# Side-chain swaps in a minibinder against ribosomal protein bL17

A leucine on a loop of the target met side chains from both the first and second helices of the starting binder, beside a strand rich in isoleucine and threonine. The target was the large ribosomal subunit protein bL17 from Spirochaetota, and the binder was a helical miniprotein of 74 residues. All structures and outcomes here were computed, and none was measured experimentally.

Target sequence: MNHKMGYNKLNRDAAHRKAMIRNQVSMLFRQEKIITTKAKALETRRQAERLITRAKVDSVHNRRIVSSRVCGEDVVAKLFTDIAPRFKERNGGYTRIIKLGNRANDAASLVVLELVGQKADEKKNERDKRKAQRKAKKQA

Starting binder: DDEEFQALIRFSYRLYRKLRRAPYSEESLTIVRLIVGFLQQLPDEVEDPEQRRQVRRILRLYRRLFREMEEAAQ

In silico complex, binder last:
Amino acid sequence: MNHKMGYNKLNRDAAHRKAMIRNQVSMLFRQEKIITTKAKALETRRQAERLITRAKVDSVHNRRIVSSRVCGEDVVAKLFTDIAPRFKERNGGYTRIIKLGNRANDAASLVVLELVGQKADEKKNERDKRKAQRKAKKQA
Amino acid sequence: DDEEFQALIRFSYRLYRKLRRAPYSEESLTIVRLIVGFLQQLPDEVEDPEQRRQVRRILRLYRRLFREMEEAAQ
Repeated sequence: MNHKMGYNKLNRDAAHRKAMIRNQVSMLFRQEKIITTKAKALETRRQAERLITRAKVDSVHNRRIVSSRVCGEDVVAKLFTDIAPRFKERNGGYTRIIKLGNRANDAASLVVLELVGQKADEKKNERDKRKAQRKAKKQA
Repeated sequence: DDEEFQALIRFSYRLYRKLRRAPYSEESLTIVRLIVGFLQQLPDEVEDPEQRRQVRRILRLYRRLFREMEEAAQ
């Protein structure tokens, strides 16, 4: 067997990892919520947030760069026309990670990686507003 | 490495057992759907045929659970 096949396998593994992160970023933008391992979530989050920040400036140059880093023209369009405008007033912190296991430090655990500002966030914000209003009335 | 992979498989089985015992909810259905998506892509990162077989085995369990949850939602 030719040992060059093993060397090509190692190069292919690095390319596979980059393609996997690209796919996960694309799925995150498409579905706004994914499940992956904690390590992959951290890397996917880093790449996704850089692209969200870049997409705040909608230009031919930025669309071309984003197109090279995600899969699908539907994802590019969604990022520039829908996702990035949601975060215009925010500088970073566009995503969050939620652990799915009971063991907080299990490195092999699965996590939810999601964009912030979903339905659950809206319900929490309304609860927080009601609590603040109740405290203000009691003091008055 | 193989120890990290086996830990992921063990975690996936533990999570499967927990989700199977839990009452149906739309949140649980969403979580199972997303886990199926993750497991469907995982064999592309795994070169070892035995590890691929392990992934396909747990994937079948999660896909069955997803279908059962979908049926219960009707």

Each mutant was made from, and compared with, the current lead, meaning the best design up to that point. Residues belong to the binder unless marked as the target's.

## 1. p.Ile31Leu/p.Arg33Ala

In helix 2, Ile31 lay against target Ile35 and Leu100, the loop leucine, while Arg33 grazed target Gln31. The mutant was expected to be a weaker binder. Leu31 kept the same partners, Ala33 had none, and Leu34 lost target Ile34. Isoleucine's shape may have fitted better, though the swaps were not separated.

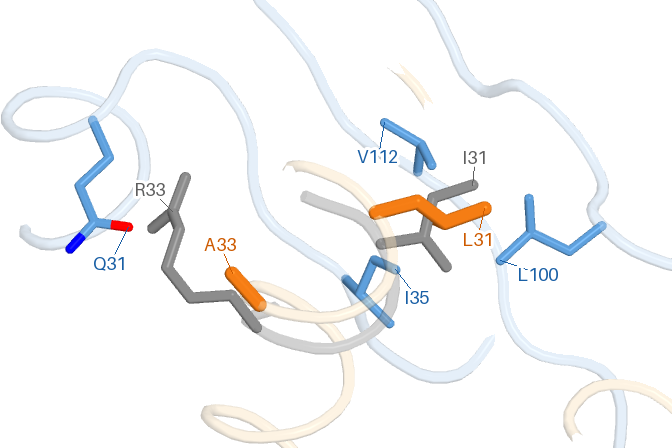
The p.Ile31Leu/p.Arg33Ala swaps near target Gln31, Ile35 and Leu100, with old side chains gray, new ones orange and target residues blue. Each close-up shows one of several predicted models, with close polar atoms joined by dashes; the discussion ignores those that don't recur across predictions.

## 2. p.Phe11Asn/p.Ser12Asn/p.Phe38Ile/p.Glu45Phe

In helix 1, Phe11 covered target Leu100, Gly101, Ser109 and Leu110, and Ser12 brushed the last of these. In helix 2, Phe38 rested on target Ile35, Thr36, Thr37 and Leu110, while Glu45 touched target Met20 and formed a salt bridge with target Lys40. A much weaker binder was expected. It could not be placed reliably, plausibly because both interface rings and a charge pair went at once.

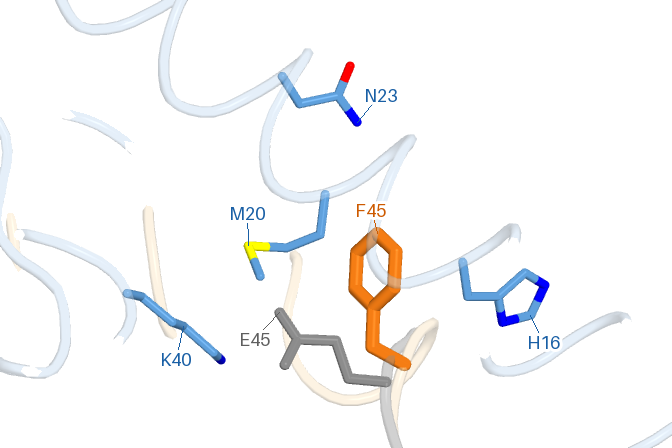
The p.Glu45Phe swap, laid onto the earlier design's pose, near target Met20 and Lys40.

## 3. p.Ile31Arg/p.Glu45Ser

Ile31 spanned target Ile35 and Leu100, and Glu45 paired with target Lys40. This mutant was expected to bind more weakly. Arg31 retained only target Leu100, Ser45 made no lasting contact, and Phe38 lost target Thr37. A charge on a hydrophobic patch and the missing salt bridge could both have contributed.

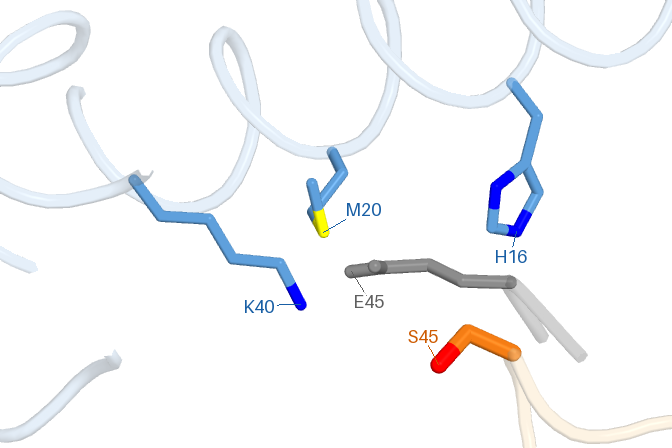
The p.Glu45Ser swap beside target His16, Met20 and Lys40.

## 4. p.Phe11Gln/p.Leu29Met/p.Gln40Glu/p.Gln41Glu

Phe11 bridged target Leu100 and Leu110. In helix 2, Gln41 skimmed target Met27, while Leu29 and Gln40 had no regular partner. Expected binding was about unchanged. Gln11 lay against target Ser109 and Leu110, hydrogen-bonding to the latter's backbone, and Glu41 settled onto target Met27. These gains may have offset the lost ring, but the swaps were not kept.

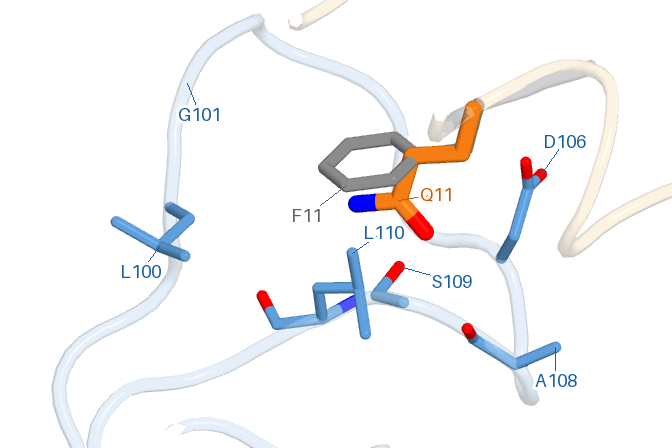
The p.Phe11Gln swap among target Leu100, Ser109 and Leu110.

## 5. p.Phe11Gln/p.Ile35Tyr

Phe11 lay across target Leu100 and Leu110, and the binder's Ile35, in helix 2, met the target's Ile35. The expectation was a weaker binder. Gln11 this time bonded to the backbone of target Leu100, Tyr35 made only glancing contacts, and Leu34 lost target Ile34, although Leu42 gained target Tyr7. Since Gln11 had been tolerated in other company, the bulky tyrosine was the likelier cause.

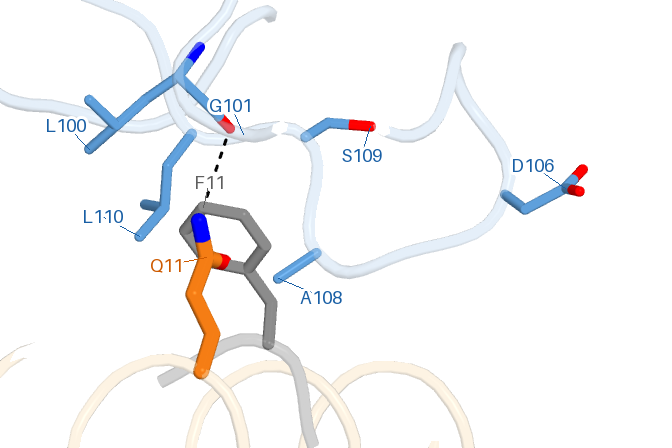
The p.Phe11Gln swap with target Leu100, Gly101 and Leu110.

## 6. p.Ser12Thr/p.Lys18Arg

In helix 1, Ser12 lightly touched target Leu110, as Lys18 did target Asn102. The mutant was expected to be a stronger binder and became the current lead. Thr12 remained marginal, but Arg18 hydrogen-bonded to the backbone of target Leu100. Arginine's long reach suits a backbone carbonyl and may explain the gain, though neither swap was tested alone.

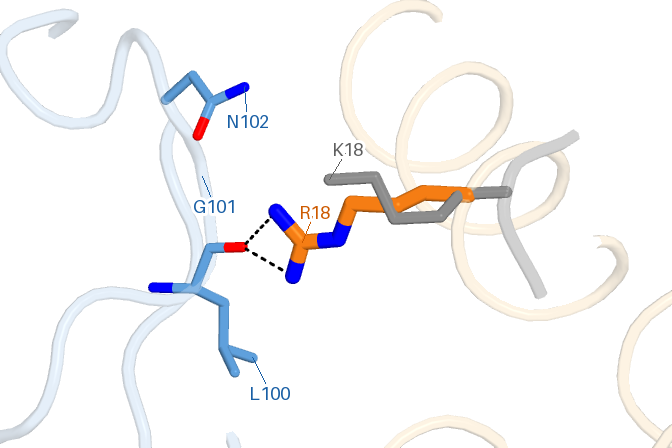
The p.Lys18Arg swap beside target Leu100, Gly101 and Asn102.

## 7. p.Leu8Ile/p.Phe11Ala/p.Asp44Ala/p.Glu47Ser

In the current lead, Leu8 of helix 1 touched target Ala108 and Leu110, beside Phe11's patch. Asp44 was free, and Glu47, in the loop after helix 2, met target Met5 and paired with target Lys9. Binding was expected to weaken. The binder shifted, Ile8 met target Thr37 and Ala108, Ala11 kept only target Leu110, and Leu15 left target Leu100. Ala44 and Ser47 had no partners. Alanine was probably too small to replace the ring.

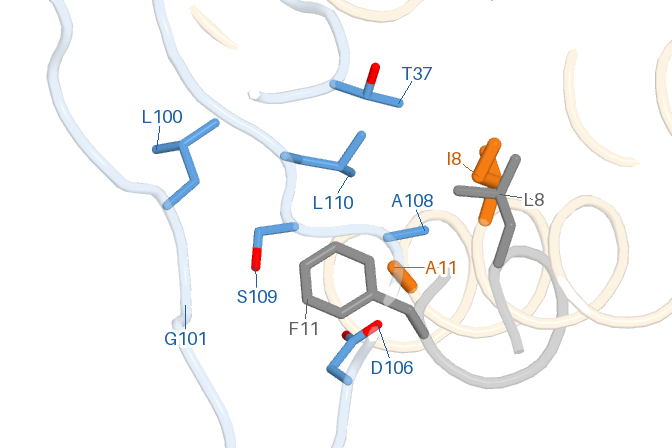
The p.Leu8Ile/p.Phe11Ala swaps near target Thr37, Leu100, Ala108 and Leu110.

## 8. p.Leu15Phe/p.Glu45Asp

Leu15, in helix 1, leaned on target Leu100, and Glu45 paired with target Lys40. The mutant was expected to bind about as well, and the current lead stayed. Both new residues kept those contacts, suggesting that hydrophobicity and charge mattered more than exact size. Arg18 lost its backbone bond without an evident net cost.

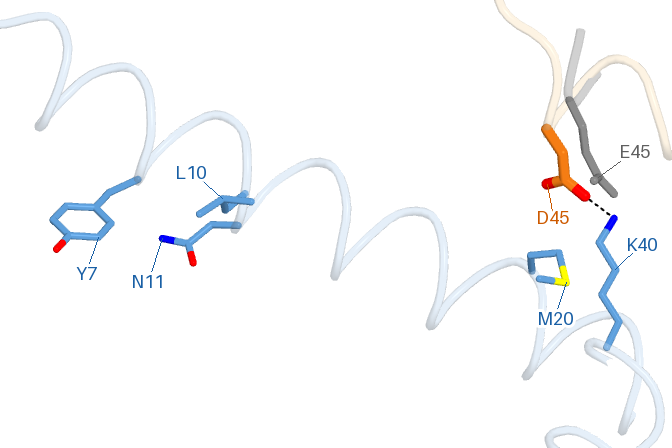
The p.Glu45Asp swap near target Met20 and Lys40.

## 9. p.Phe11Trp/p.Glu47Lys

Phe11 occupied the patch between target Leu100 and Leu110, and Glu47 paired with target Lys9. A far weaker binder was expected. Trp11 still reached both leucines, but the binder moved, Leu8 lost target Ala108, and Leu15 and Arg18 lost target Leu100. Lys47 only grazed target Arg12. The larger ring may have displaced helix 1, and lysine may have been repelled by this basic stretch.

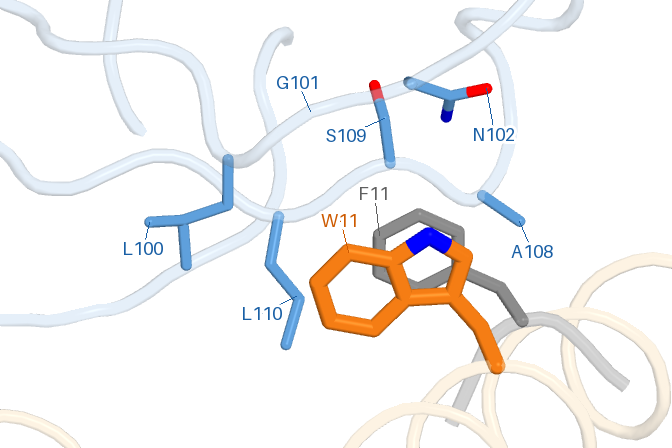
The p.Phe11Trp swap among target Leu100, Gly101 and Leu110.

## 10. p.Asp1Tyr/p.Leu34Met/p.Ile35Met/p.Glu45Trp

Terminal Asp1 was free, Leu34 of helix 2 lay along target Lys33 to Ile35, Ile35 met target Ile35, and Glu45 paired with target Lys40. Expected binding fell sharply. Tyr1 stayed free, Met34 added target Val112, Met35 added target Leu110, and Trp45 spread over target Leu10, Met20, Gln24 and Lys40. The binder shifted, pairing Glu47 with target Arg12 and taking Phe11 off target Ser109. Extra contact apparently could not replace the earlier fit and Glu45's charge.

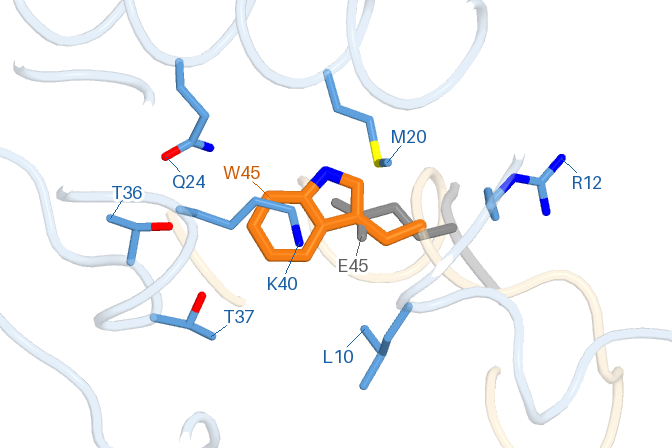
The p.Glu45Trp swap with target Leu10, Met20, Gln24 and Lys40.

## 11. p.Thr12Val/p.Glu26Arg/p.Leu42Val/p.Glu45His

Thr12 brushed target Leu110, Glu26 and Leu42 of helix 2 lacked partners, and Glu45 held target Lys40. This was expected to be a weaker binder. Of the new residues, only Val12 kept even a light contact. The binder moved and Phe38 lost target Thr37. Removing the salt bridge was a plausible cause.

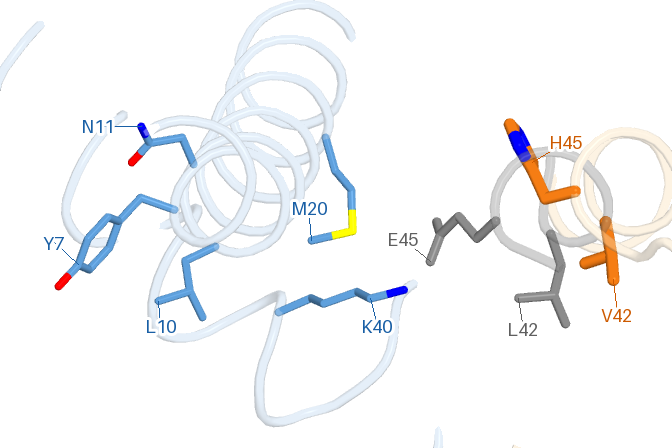
The p.Leu42Val/p.Glu45His swaps near target Tyr7, Met20 and Lys40.

## 12. p.Glu26Pro/p.Gly37Gln/p.Glu47Ser/p.Gln51His

Glu26 and Gly37 in helix 2 and Gln51 in helix 3 had no lasting contacts, while Glu47 engaged target Met5 and Lys9. The mutant was expected to be a much stronger binder and became the current lead. Gln37 hydrogen-bonded to target Gln31, and the other new residues had no regular partners. That bond and the replacement of a flexible helical glycine may have helped, but no swap was isolated.

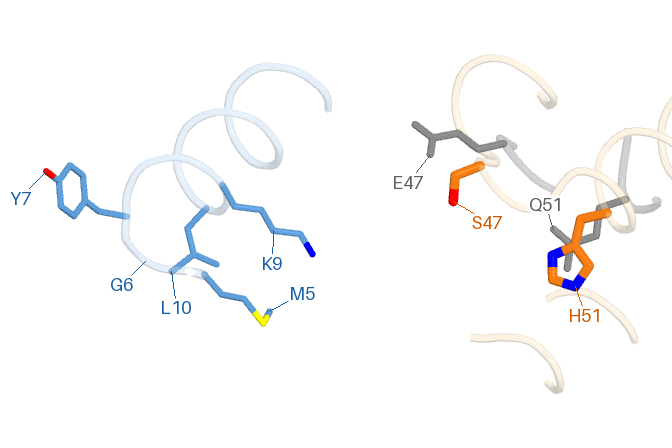
The p.Glu47Ser/p.Gln51His swaps near target Met5, Tyr7 and Lys9.

## 13. p.Leu8Ala/p.Phe11Ile/p.Ile31Lys/p.Glu45Asp

Leu8 now touched target Thr37 and Leu110, Phe11 and Ile31 shared target Leu100, and Glu45 paired with target Lys40. Far weaker binding was expected, and no dependable arrangement emerged. Because Asp45 had been tolerated, shrinking or charging the hydrophobic residues was the likelier cause.

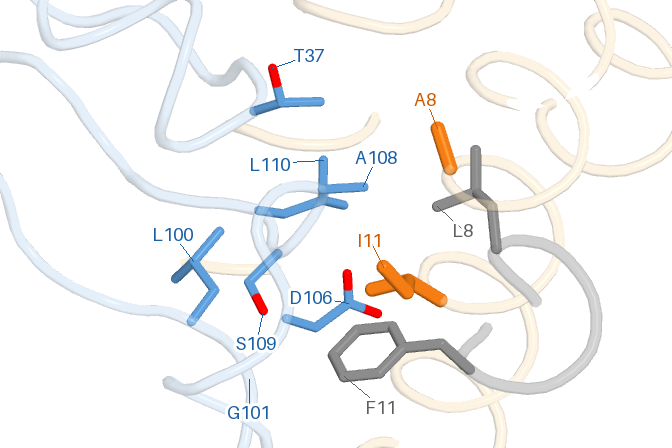
The p.Leu8Ala/p.Phe11Ile swaps with target Thr37, Leu100 and Leu110.

## 14. p.Phe11Tyr/p.Arg33Leu/p.Leu34Ala/p.Gln41Leu

Phe11 spanned target Leu100 and Leu110, Arg33 grazed target Gln31, Leu34 covered target Lys33 to Ile35, and Gln41 rested on target Met27. The mutant was expected to be a much weaker binder. Tyr11 kept target Ser109 and Leu110 and bonded to target Leu100's backbone, which Arg18 released. Leu33 was free, Ala34 retained only target Ile35, and Leu8 lost target Leu110. Leu41 moved to target Met20 and Asn23. Thinner cover of the strand and a competing hydroxyl may both have hurt.

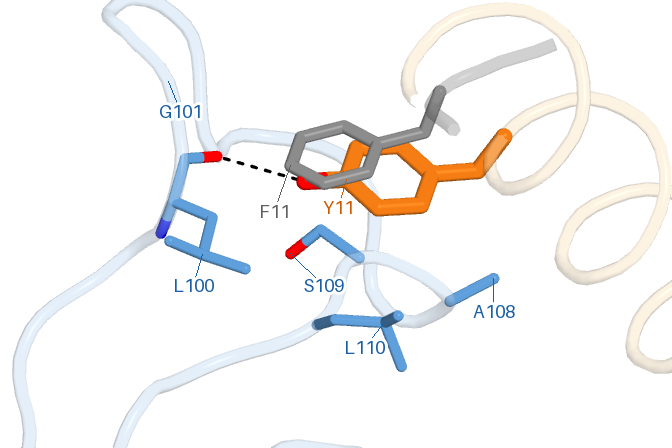
The p.Phe11Tyr swap among target Leu100, Ser109 and Leu110.

## 15. p.Leu8Ile/p.Leu15Ile/p.Arg18Lys/p.Ile35Met

Leu8 met target Thr37 and Leu110, Leu15 and Arg18 held target Leu100, and Ile35 faced target Ile35. A weaker binder was expected. Both new isoleucines made only faint contact, and Lys18 lost the backbone bond. Met35 added target Leu110 and Arg33 bonded to target Gln31, but Ile31 left target Ile35. A looser grip by helix 1 probably contributed.

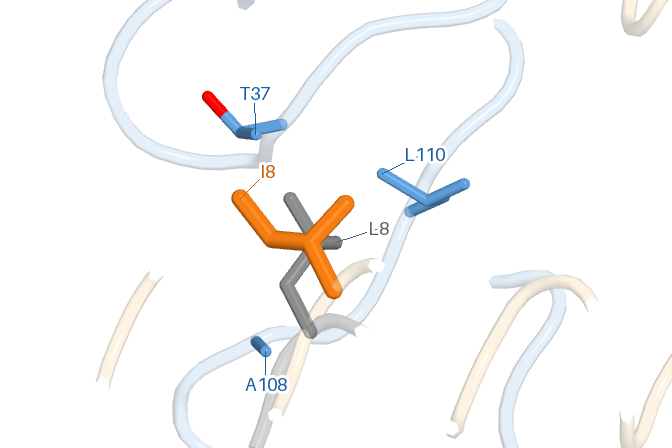
The p.Leu8Ile swap beside target Thr37, Ala108 and Leu110.

## 16. p.Gln37Ser/p.Phe38Leu

Gln37 bonded to target Gln31, and Phe38 covered target Ile35 to Thr37 and Leu110. Expected binding was much weaker, and the binder's position became uncertain. Serine was probably too short for the bond, and leucine may have covered the strand less well than a flat ring.

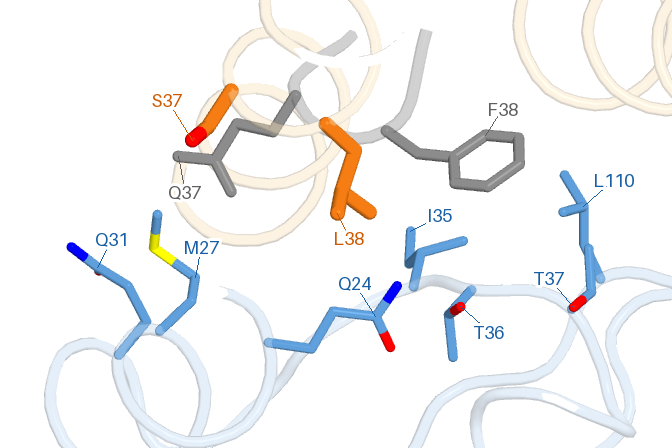
The p.Gln37Ser/p.Phe38Leu swaps near target Gln31, Ile35, Thr37 and Leu110.

## 17. p.Glu4Trp/p.Ala7Trp/p.Phe11Met/p.Thr12Tyr

Along helix 1, Glu4 and Ala7 skimmed target Ala108, Phe11 spanned target Leu100 and Leu110, and Thr12 brushed the latter. The expectation was a far weaker binder. No trustworthy placement was found, perhaps because the added aromatic bulk crowded the target's loop.

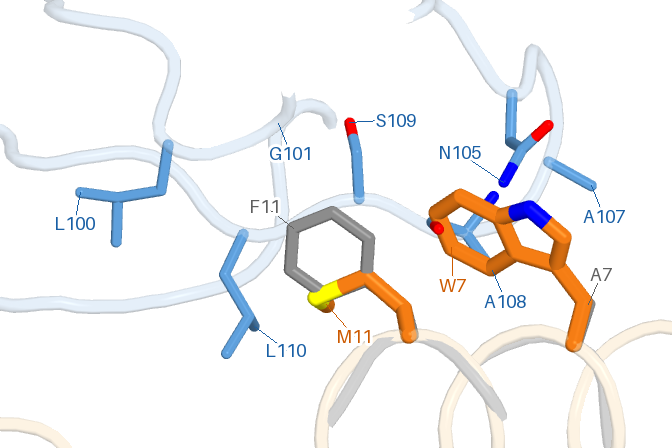
The p.Ala7Trp/p.Phe11Met swaps near target Leu100, Ala108 and Leu110.

## 18. p.Phe11His/p.Arg18Phe/p.Gln37Ile/p.Gln41Asn

Phe11 and Arg18 engaged target Leu100, Gln37 bonded to target Gln31, and Gln41 lay on target Met27. This mutant was expected to bind much more weakly. His11 bonded to the backbones of target Leu100 and Leu110, but Phe18 had no partner, and Ile37 and Asn41 made only slight contact. The new bonds apparently did not repay those losses.

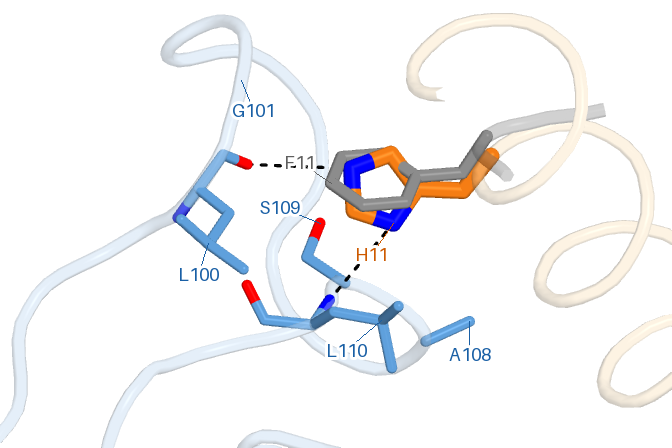
The p.Phe11His swap among target Leu100, Ser109 and Leu110.

## What the predictions favored

The best design overall was mutant 12, carrying p.Ser12Thr/p.Lys18Arg/p.Glu26Pro/p.Gly37Gln/p.Glu47Ser/p.Gln51His. It was expected to be a much stronger binder than the start, and its interface was modelled with confidence.

Final binder: DDEEFQALIRFTYRLYRRLRRAPYSPESLTIVRLIVQFLQQLPDEVSDPEHRRQVRRILRLYRRLFREMEEAAQ

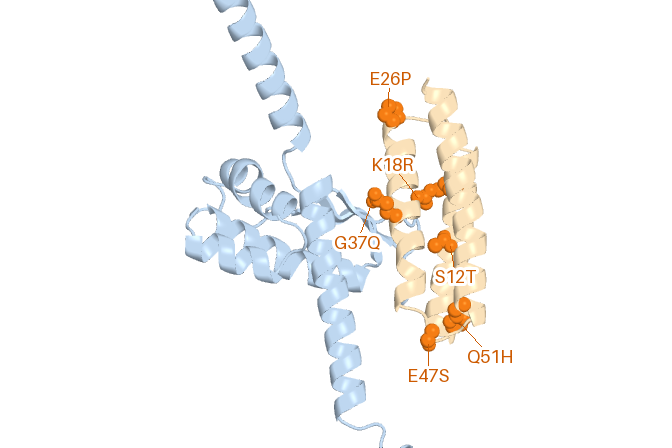
The whole final complex, with the target pale blue, the binder pale orange and side chains that differ from the start as orange spheres.

The predictions favored a closely fitted hydrophobic face over target Ile35, Leu100 and Leu110, built from Leu8, Phe11 and Leu15 in helix 1 and Ile31, Leu34, Ile35 and Phe38 in helix 2. Phenylalanine was tolerated at position 15, and glutamine at position 11 in one combination.

Around that face, they favored long polar side chains: Arg18 for target Leu100's backbone, Gln37 for target Gln31, and glutamine or glutamate at 41 for target Met27. Position 45 did best with an acid, glutamate or aspartate, facing target Lys40, whereas Glu47's salt bridge appeared dispensable.

Because swaps always came in groups, these preferences remain inferences. The changes to avoid were those that trimmed the hydrophobic face, put a positive charge into it, crowded it with larger rings or removed the acid at position 45.